Biochemist: We start with an 87-residue helical minibinder against a DNA repair enzyme, the methylated-DNA--[protein]-cysteine S-methyltransferase from Kurthia. How does it sit?

Target: MIVYYDSLKGCNDEIFIAATEQGLCFVSNDYDEMVEWLGKAGMTELTQSTQYMKDYTKEFEQYFSGVTTDFSDVKLDLRGTDFQQSVWAELLKVQYGEKCCYSDIAEALGKPSAVRAVANAIGKNPILIVVPCHRVIGKNGKLTGFRSGLTLKKELLTLENIL

Starting design: QRRRRLARAAARFLRVMREAMAEGNYEWLRRVARAMYRALFGEDSEEARRWLMREFGFESEEELQEAEDAFLDILTDLEFFLKAEEQ

Here is the predicted structure of the unmutated complex.
Amino acid sequence: MIVYYDSLKGCNDEIFIAATEQGLCFVSNDYDEMVEWLGKAGMTELTQSTQYMKDYTKEFEQYFSGVTTDFSDVKLDLRGTDFQQSVWAELLKVQYGEKCCYSDIAEALGKPSAVRAVANAIGKNPILIVVPCHRVIGKNGKLTGFRSGLTLKKELLTLENIL
Amino acid sequence: QRRRRLARAAARFLRVMREAMAEGNYEWLRRVARAMYRALFGEDSEEARRWLMREFGFESEEELQEAEDAFLDILTDLEFFLKAEEQ
């Protein structure tokens, strides 16, 4: 399976985005993290292509410019276990500028006792920003786990006027 | 320092599990698996969490969470590996 990728400037980080013919499959601020994840997913042909990625890059550039973007027109190739996918589906309902806590997601799944498993699944989100794990915040306003570091999480939350 | 302590917790968990497998200590391994399931998904998780902390010598819930993550990472990686072969 051929995977195309490109990068763009985010707030202060380079953002790497990757797509298959099925859709956007990975977003991170760490190139090595992208390569490792794709390898685990069995995606061994990785090619940088600005032309292939241009429509995706345009959506992210608009987002980082401060335009309210929900990415609803971006086709996703979201790969994970059934439990992970159920958690990420609930995350996708959290709108731009909104926030929630881990227990809100567990309750929405009908599994209020599974907060730790939910937190783990949120931390495994392969498609940062579009699947909005950064919008999950502690009940007391504390920033908690985020796959690509709390600095990026704070920047995304500030961009969305949640902070 | 905090990240090093958490990395050591995951490494300790994996080492102890490997040693139990090599010794054929399957009853204890079943207890650990059951406790992990309760800790991750159960409604009455506090007893399982305390037992896991005692069994592995964890000093904080963050250390236990690193072990839980290591457990789930192995299962997730195996599932991805199997799905990739189907494509």
């Amino acid at each position: 399976m051929i995977v195309y990728y490109d990068s763009l400037k985010g707030c202060n980080d380079e953002i790497f985005i990757a797509a298959t013919e099925q859709g956007l499959c990975f977003v991170s601020n760490d190139y090595d993290e992208m390569v490792e994840w794709l390898g685990k997913a069995g995606m061994t042909e990785l090619t940088q292509s600005t032309q292939y990625m241009k429509d995706y890059t345009k959506e992210f550039e608009q987002y980082f410019s401060g335009v309210t973007t929900d990415f609803s027109d971006v086709k996703l190739d979201l790969r994970g276990t059934d439990f992970q996918q159920s958690v990420w589906a609930e995350l996708l309902k959290v709108q731009y500028g909104e926030k929630c806590c881990y227990s809100d997601i567990a309750e929405a799944l009908g599994k209020p006792s599974a907060v730790r498993a939910v937190a783990n699944a949120i931390g495994k989100n392969p498609i940062l920003i579009v699947v909005p794990c950064h919008r999950v915040i502690g009940k007391n306003g504390k920033l908690t786990g985020f796959r690509s570091g709390l600095t990026l999480k704070k920047e995304l939350l500030t961009l969305e006027n949640i902070l | 320092q905090r990240r090093r302590r958490l990395a050591r917790a995951a490494a300790r968990f994996l080492r102890v599990m490997r040693e139990a497998m090599a010794e054929g200590n399957y009853e204890w391994l079943r207890r650990v698996a059951r406790a992990m399931y309760r800790a991750l998904f159960g409604e009455d998780s506090e007893e399982a969490r305390r037992w896991l902390m005692r069994e592995f010598g964890f000093e904080s819930e963050e250390e236990l969470q690193e072990a839980e993550d290591a457990f789930l990472d192995i299962l997730t990686d195996l599932e991805f590996f199997l799905k990739a072969e189907e494509q």

Structural biologist: It has no reliably placed position on the target. Every structure and binding effect here is computed rather than measured.

Biochemist: What does mutating binder Phe41 to Gly, in helix 2, do?

Structural biologist: It is predicted to weaken binding. Glycine removes an aromatic ring and tends to loosen helices, but neither design docks clearly enough for contacts to explain the result.

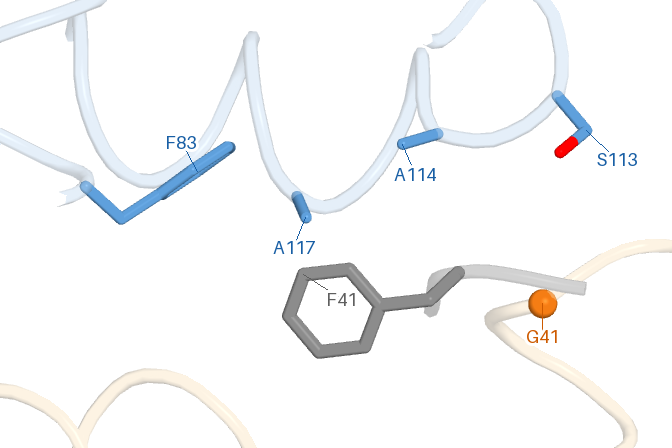
Phe41 to Gly, with the old side chain gray, the new residue orange, and target Phe83, Ser113, Ala114 and Ala117 blue. The close-ups each come from a single predicted structure, whose polar contacts are dashed; the text goes by what most predictions agree on, which may be fewer bonds.

Biochemist: And Asp73 to Tyr, in helix 4?

Structural biologist: That is computed to be unfavorable. A small acid becomes a bulky aromatic, but the placement stays uncertain, and so does the cause.

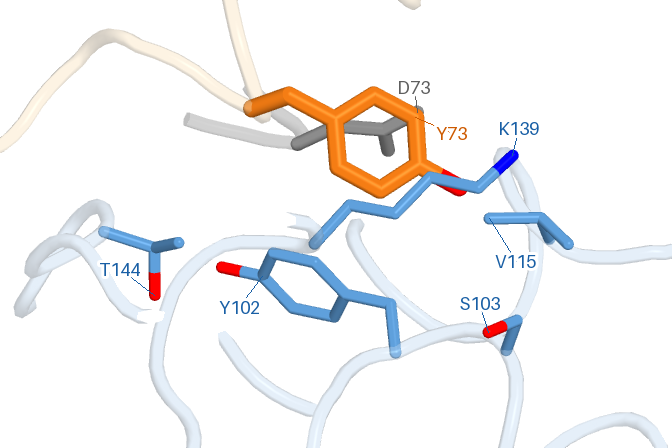
Asp73 to Tyr, with the old binder overlaid on the new pose near target Tyr102, Ser103 and Val115.

Biochemist: What about Gly42 to Leu, in the loop after helix 2?

Structural biologist: This mutation is predicted to strengthen binding, and the design becomes the parent sequence. The binder now takes a definite position, with Leu42 just grazing target Ser113. So light a contact explains little, though replacing flexible glycine may steady the loop.

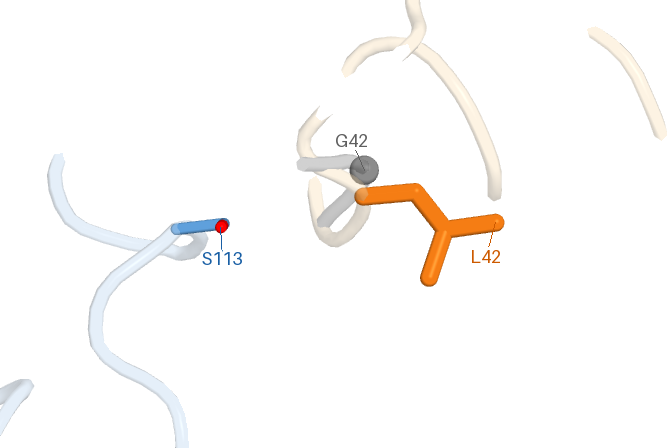
Gly42 to Leu beside target Ser113.

Biochemist: Suppose helix 4 takes Leu72 to Gly and Thr76 to Gly together?

Structural biologist: Predicted binding weakens sharply. In the parent sequence, Leu72 rests against target Asn120, while Thr76 meets target Thr81 and hydrogen-bonds to Gln84. With the glycines, docking becomes uncertain. Lost contacts and a floppier helix are both plausible causes, and neither mutation can be blamed individually.

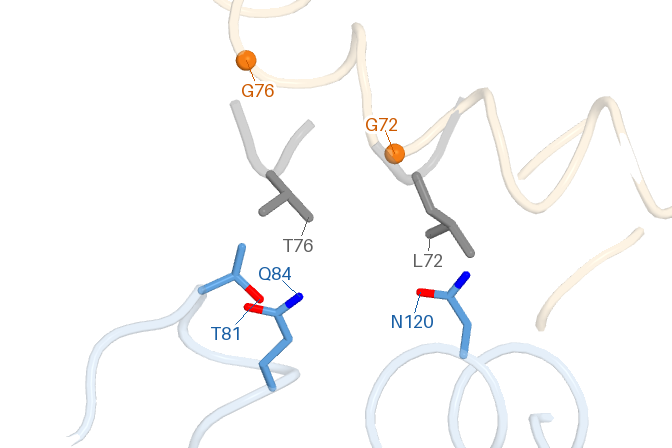
Leu72 to Gly and Thr76 to Gly, overlaid on the parent pose near target Thr81, Gln84 and Asn120.

Biochemist: How does Phe41 to Val fare?

Structural biologist: It is computed to be strongly unfavorable. The ring lies against a hydrophobic patch formed by target Phe83, Ala114 and Ala117, and the valine design has no dependable placement. In this setting, the shorter side chain may cover too little of that patch.

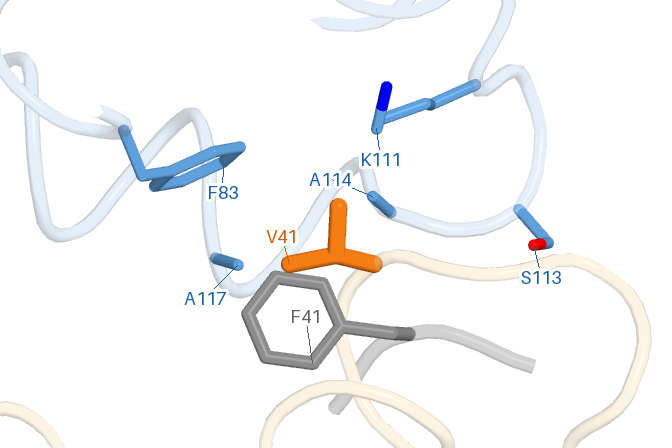
Phe41 to Val near target Phe83, Ala114 and Ala117.

Biochemist: What happens with Leu75 to Asp, in helix 4?

Structural biologist: It is predicted to weaken binding greatly. Leu75 has no consistent partner on the target, yet the binder loses its defined position with aspartate. The contacts don't explain why.

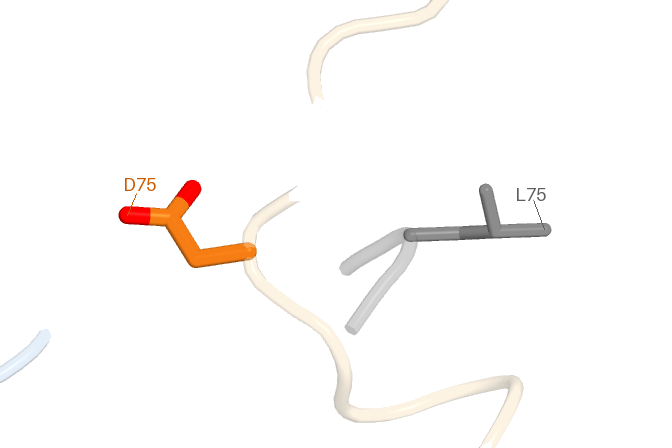
Leu75 to Asp, overlaid on the parent pose, with no target residue close enough to draw.

Biochemist: And Glu79 to Phe, further along that helix?

Structural biologist: That is computed to be highly favorable, and it joins Leu42 in the parent sequence. Glu79 contacts target Thr81 and hydrogen-bonds to the backbone of Asp82, but also sits near that aspartate's negative charge. Phe79 instead lies against target Gly80 and Thr81. Relief from repulsion, plus a broad packing surface, probably outweighs the lost hydrogen bond.

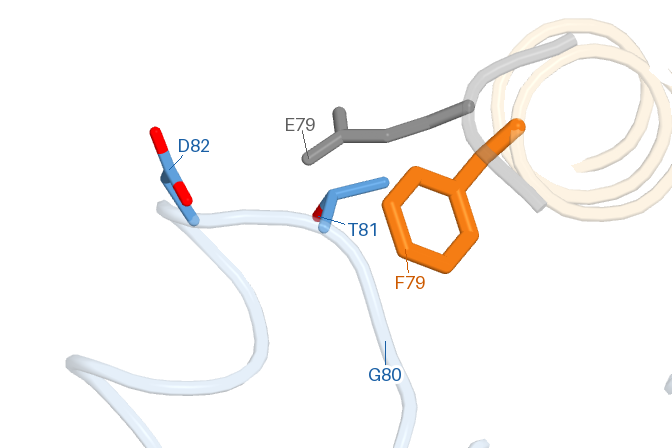
Glu79 to Phe with target Gly80, Thr81 and Asp82.

Biochemist: With Phe79 in place, what does Phe41 to Val do?

Structural biologist: Binding is predicted to weaken. The binder stays docked, but where the ring covers target Phe83, Ala114 and Ala117, valine only brushes Ser113 and Ala114. Reduced hydrophobic contact is the likely cost here.

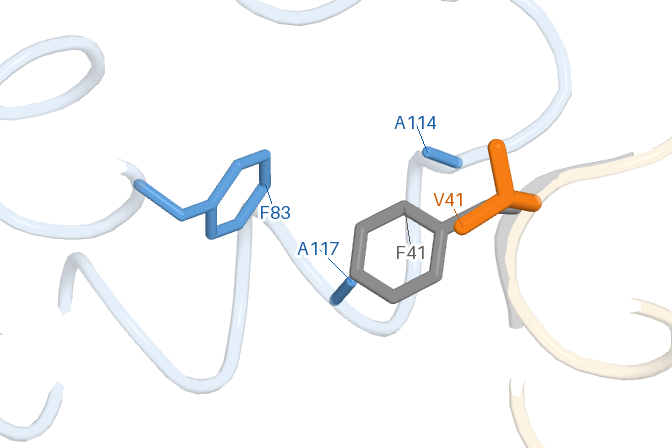
Phe41 to Val with target Phe83, Ala114 and Ala117.

Biochemist: What about Asp69 to His with Phe79 to Leu, both in helix 4?

Structural biologist: The pair is computed to be very unfavorable. Asp69 only skims target Asn120, Phe79 covers target Gly80 and Thr81, and the new design has no clear placement. Leucine may substitute poorly for a flat ring, but the lost negative charge could also matter.

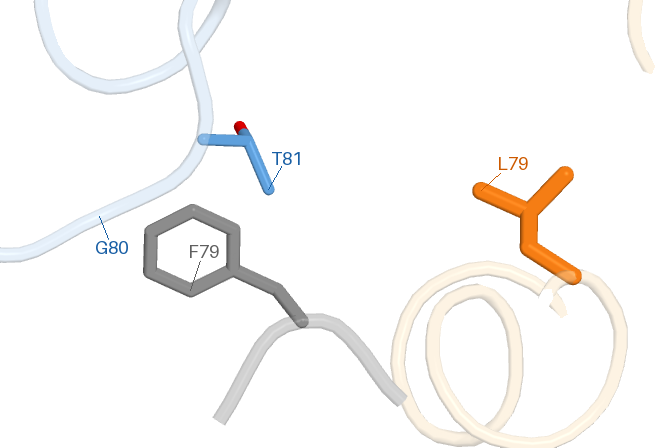
Phe79 to Leu, overlaid on the parent pose by target Gly80 and Thr81.

Biochemist: And Leu42 to Ser in the loop, with Arg49 to Asp in helix 3?

Structural biologist: Together they are predicted to weaken binding substantially. Serine grazes target Ser113 just as leucine does, and Asp49 forms a salt bridge with target Arg116 where Arg49 has no lasting contact. Binder Gln65 loses its packing against that arginine, while the loop's neighborhood gains contacts. These changes don't readily explain the drop, so an added salt bridge is no guarantee of improvement.

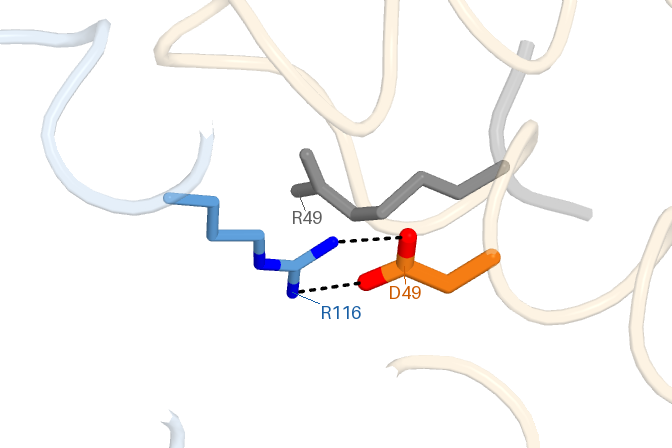
Arg49 to Asp with target Arg116.

Biochemist: How about Leu40 to Phe in helix 2, with Glu68 to Asp in helix 4?

Structural biologist: That design is computed to be far less favorable. Binder Leu40 lightly touches target Ser113, Ala114, Arg116 and Ala117, and Glu68 forms a salt bridge with Arg116. After the mutations, docking is unreliable. The ring may crowd the surface, or the shorter acid may fail to reach the arginine.

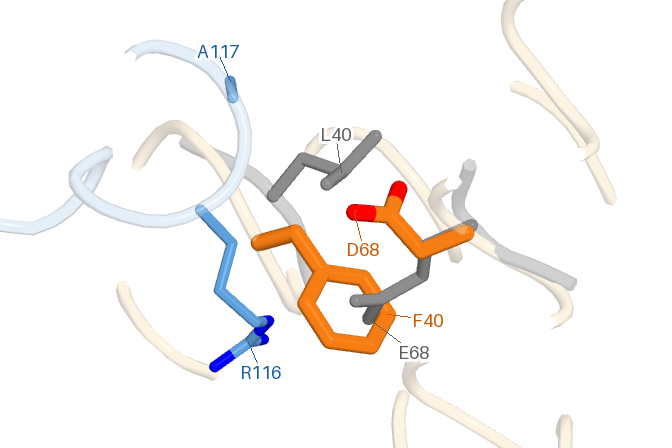
Leu40 to Phe and Glu68 to Asp, overlaid on the parent pose near target Arg116 and Ala117.

Biochemist: What comes of Phe41 to Ser with Phe79 to Tyr?

Structural biologist: A large weakening of binding is predicted. Both rings pack against the target in the parent sequence, Phe41 around Phe83 and Phe79 at Gly80 and Thr81, and this design finds no settled position. Both mutations add a hydroxyl, which may suit those surfaces poorly, but their effects can't be separated.

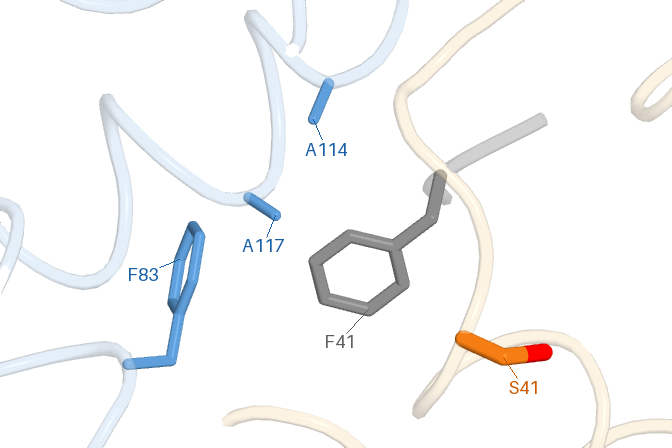
Phe41 to Ser, overlaid on the parent pose by target Phe83, Ala114 and Ala117.

Biochemist: And Phe41 to Val with Leu75 to Asp?

Structural biologist: This combination is predicted to strengthen binding, and both mutations enter the parent sequence. Unlike leucine, Asp75 engages the target, hydrogen-bonding to Gln84 and Asn120 and forming a salt bridge with Lys124. Val41 keeps target Phe83 and Ala114, trading Ala117 for Lys111. Binder Tyr37 gains contacts with target Thr81 and Phe83, while binder Gln65 leaves Arg116 and binder Asp73 loses its salt bridge to Lys124.

Valine alone is unfavorable on the same parent sequence, so Asp75 makes the difference, probably through its polar network. Yet Asp75 is unfavorable alongside Phe41 and Glu79, so its value depends on its surroundings.

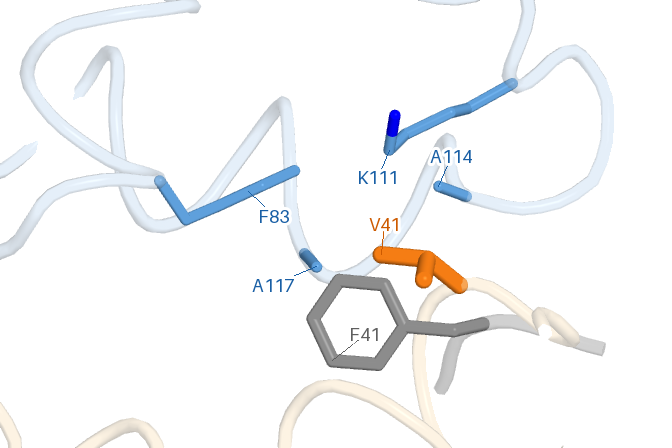
Phe41 to Val with target Phe83, Lys111, Ala114 and Ala117.

Biochemist: What about Leu40 to Glu, with Glu43 to Tyr in the loop?

Structural biologist: They are computed to be strongly unfavorable. Of leucine's light contacts, Glu40 retains only target Arg116, without a salt bridge. Tyr43 reaches target Ser113, whereas Glu43 has no regular partner. Binder Val41 exchanges target Lys111 and Ala114 for Ala117, and binder Leu72 loses its backbone hydrogen bond to Asn120. Those disturbances may outweigh the new packing.

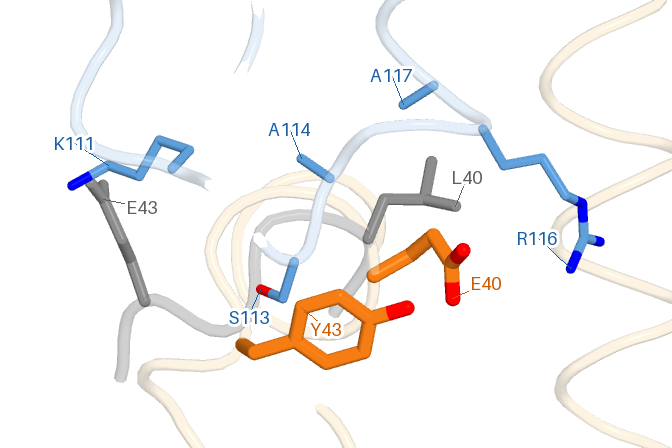
Leu40 to Glu and Glu43 to Tyr near target Lys111, Ser113 and Arg116.

Biochemist: How does Phe80 to Ile, in helix 4, turn out?

Structural biologist: Predicted binding is much weaker. The ring nestles against target Trp37, Lys40, Ala41 and Arg79, whereas isoleucine scarcely reaches Lys40. Binder Tyr37 also lets go of target Thr81, and the Leu72 hydrogen bond to target Asn120 disappears. The ring appears to be an anchor that a smaller, branched side chain can't replace.

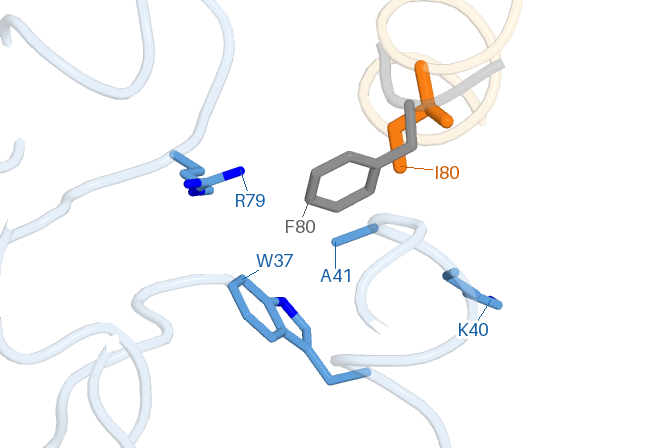
Phe80 to Ile with target Trp37, Lys40, Ala41 and Arg79.

Biochemist: And Val41 to Trp?

Structural biologist: It is computed to be markedly unfavorable. Tryptophan keeps target Phe83 and Lys111 but loses Ala114. In helix 4, Leu72 and Asp75 lose hydrogen bonds to target Asn120, and Asp73 loses one to target Lys124. The bulky ring may nudge that helix out of position.

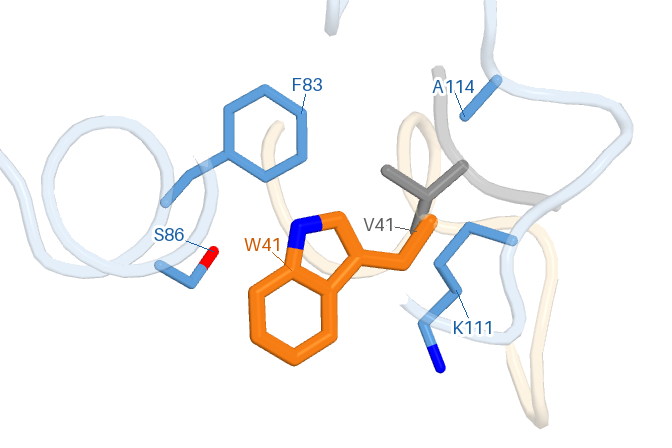
Val41 to Trp near target Phe83, Ser86, Lys111 and Ala114.

Biochemist: What does Glu68 to Tyr do?

Structural biologist: It is predicted to weaken binding severely. The salt bridge with target Arg116 goes, and tyrosine finds no stable partner. The binder shifts, separating its Val41 from target Ala114 and breaking hydrogen bonds to target Asn120. That charge pair probably helps hold the alignment.

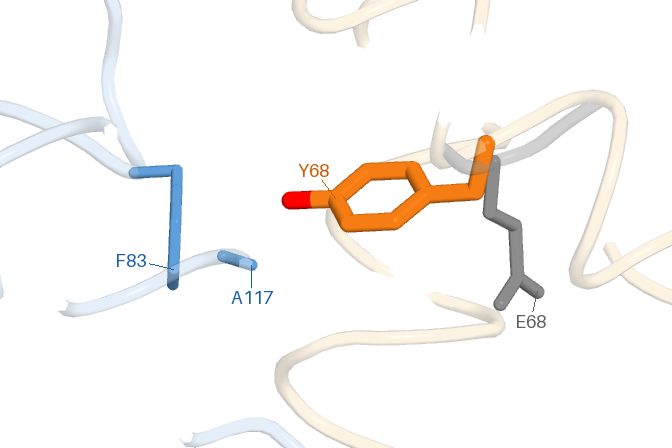
Glu68 to Tyr, with the old binder overlaid on the new pose near target Phe83 and Ala117.

Biochemist: Which design comes out best overall?

Structural biologist: The one carrying Phe41 to Val, Gly42 to Leu, Leu75 to Asp and Glu79 to Phe. Its interface is confidently modelled, and its predicted binding is far stronger than the starting design's.

Final design: QRRRRLARAAARFLRVMREAMAEGNYEWLRRVARAMYRALVLEDSEEARRWLMREFGFESEEELQEAEDAFLDIDTDLFFFLKAEEQ

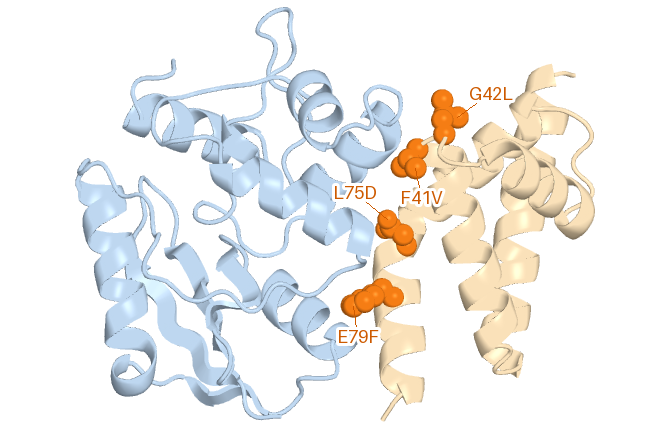
The final complex, with the target pale blue, the binder pale orange, and side chains that differ from the start as orange spheres.

Biochemist: So what does this target want from a binder?

Structural biologist: The predictions favor an interface carried mainly by helix 4. Phenylalanine suits position 79, over target Gly80 and Thr81, and position 80, against the patch around target Trp37. Acids match the target's positive charges: Glu68 and Asp69 pair with Arg116, Asp75 with Lys124, and Asp77 with Lys40. Between these, binder Leu72 packs against target Ala117 and Asn120, and binder Thr76 hydrogen-bonds to Gln84.

On helix 2, they favor Tyr37 and a hydrophobic residue at 41 beside target Phe83, with leucine following at 42. Phenylalanine does better at 41 while 75 is leucine, but compact valine works with Asp75 and Phe79. They disfavor paired glycines at 72 and 76, an acid at 79 near target Asp82, tryptophan at 41, and giving up either the Phe80 ring or the Glu68 salt bridge.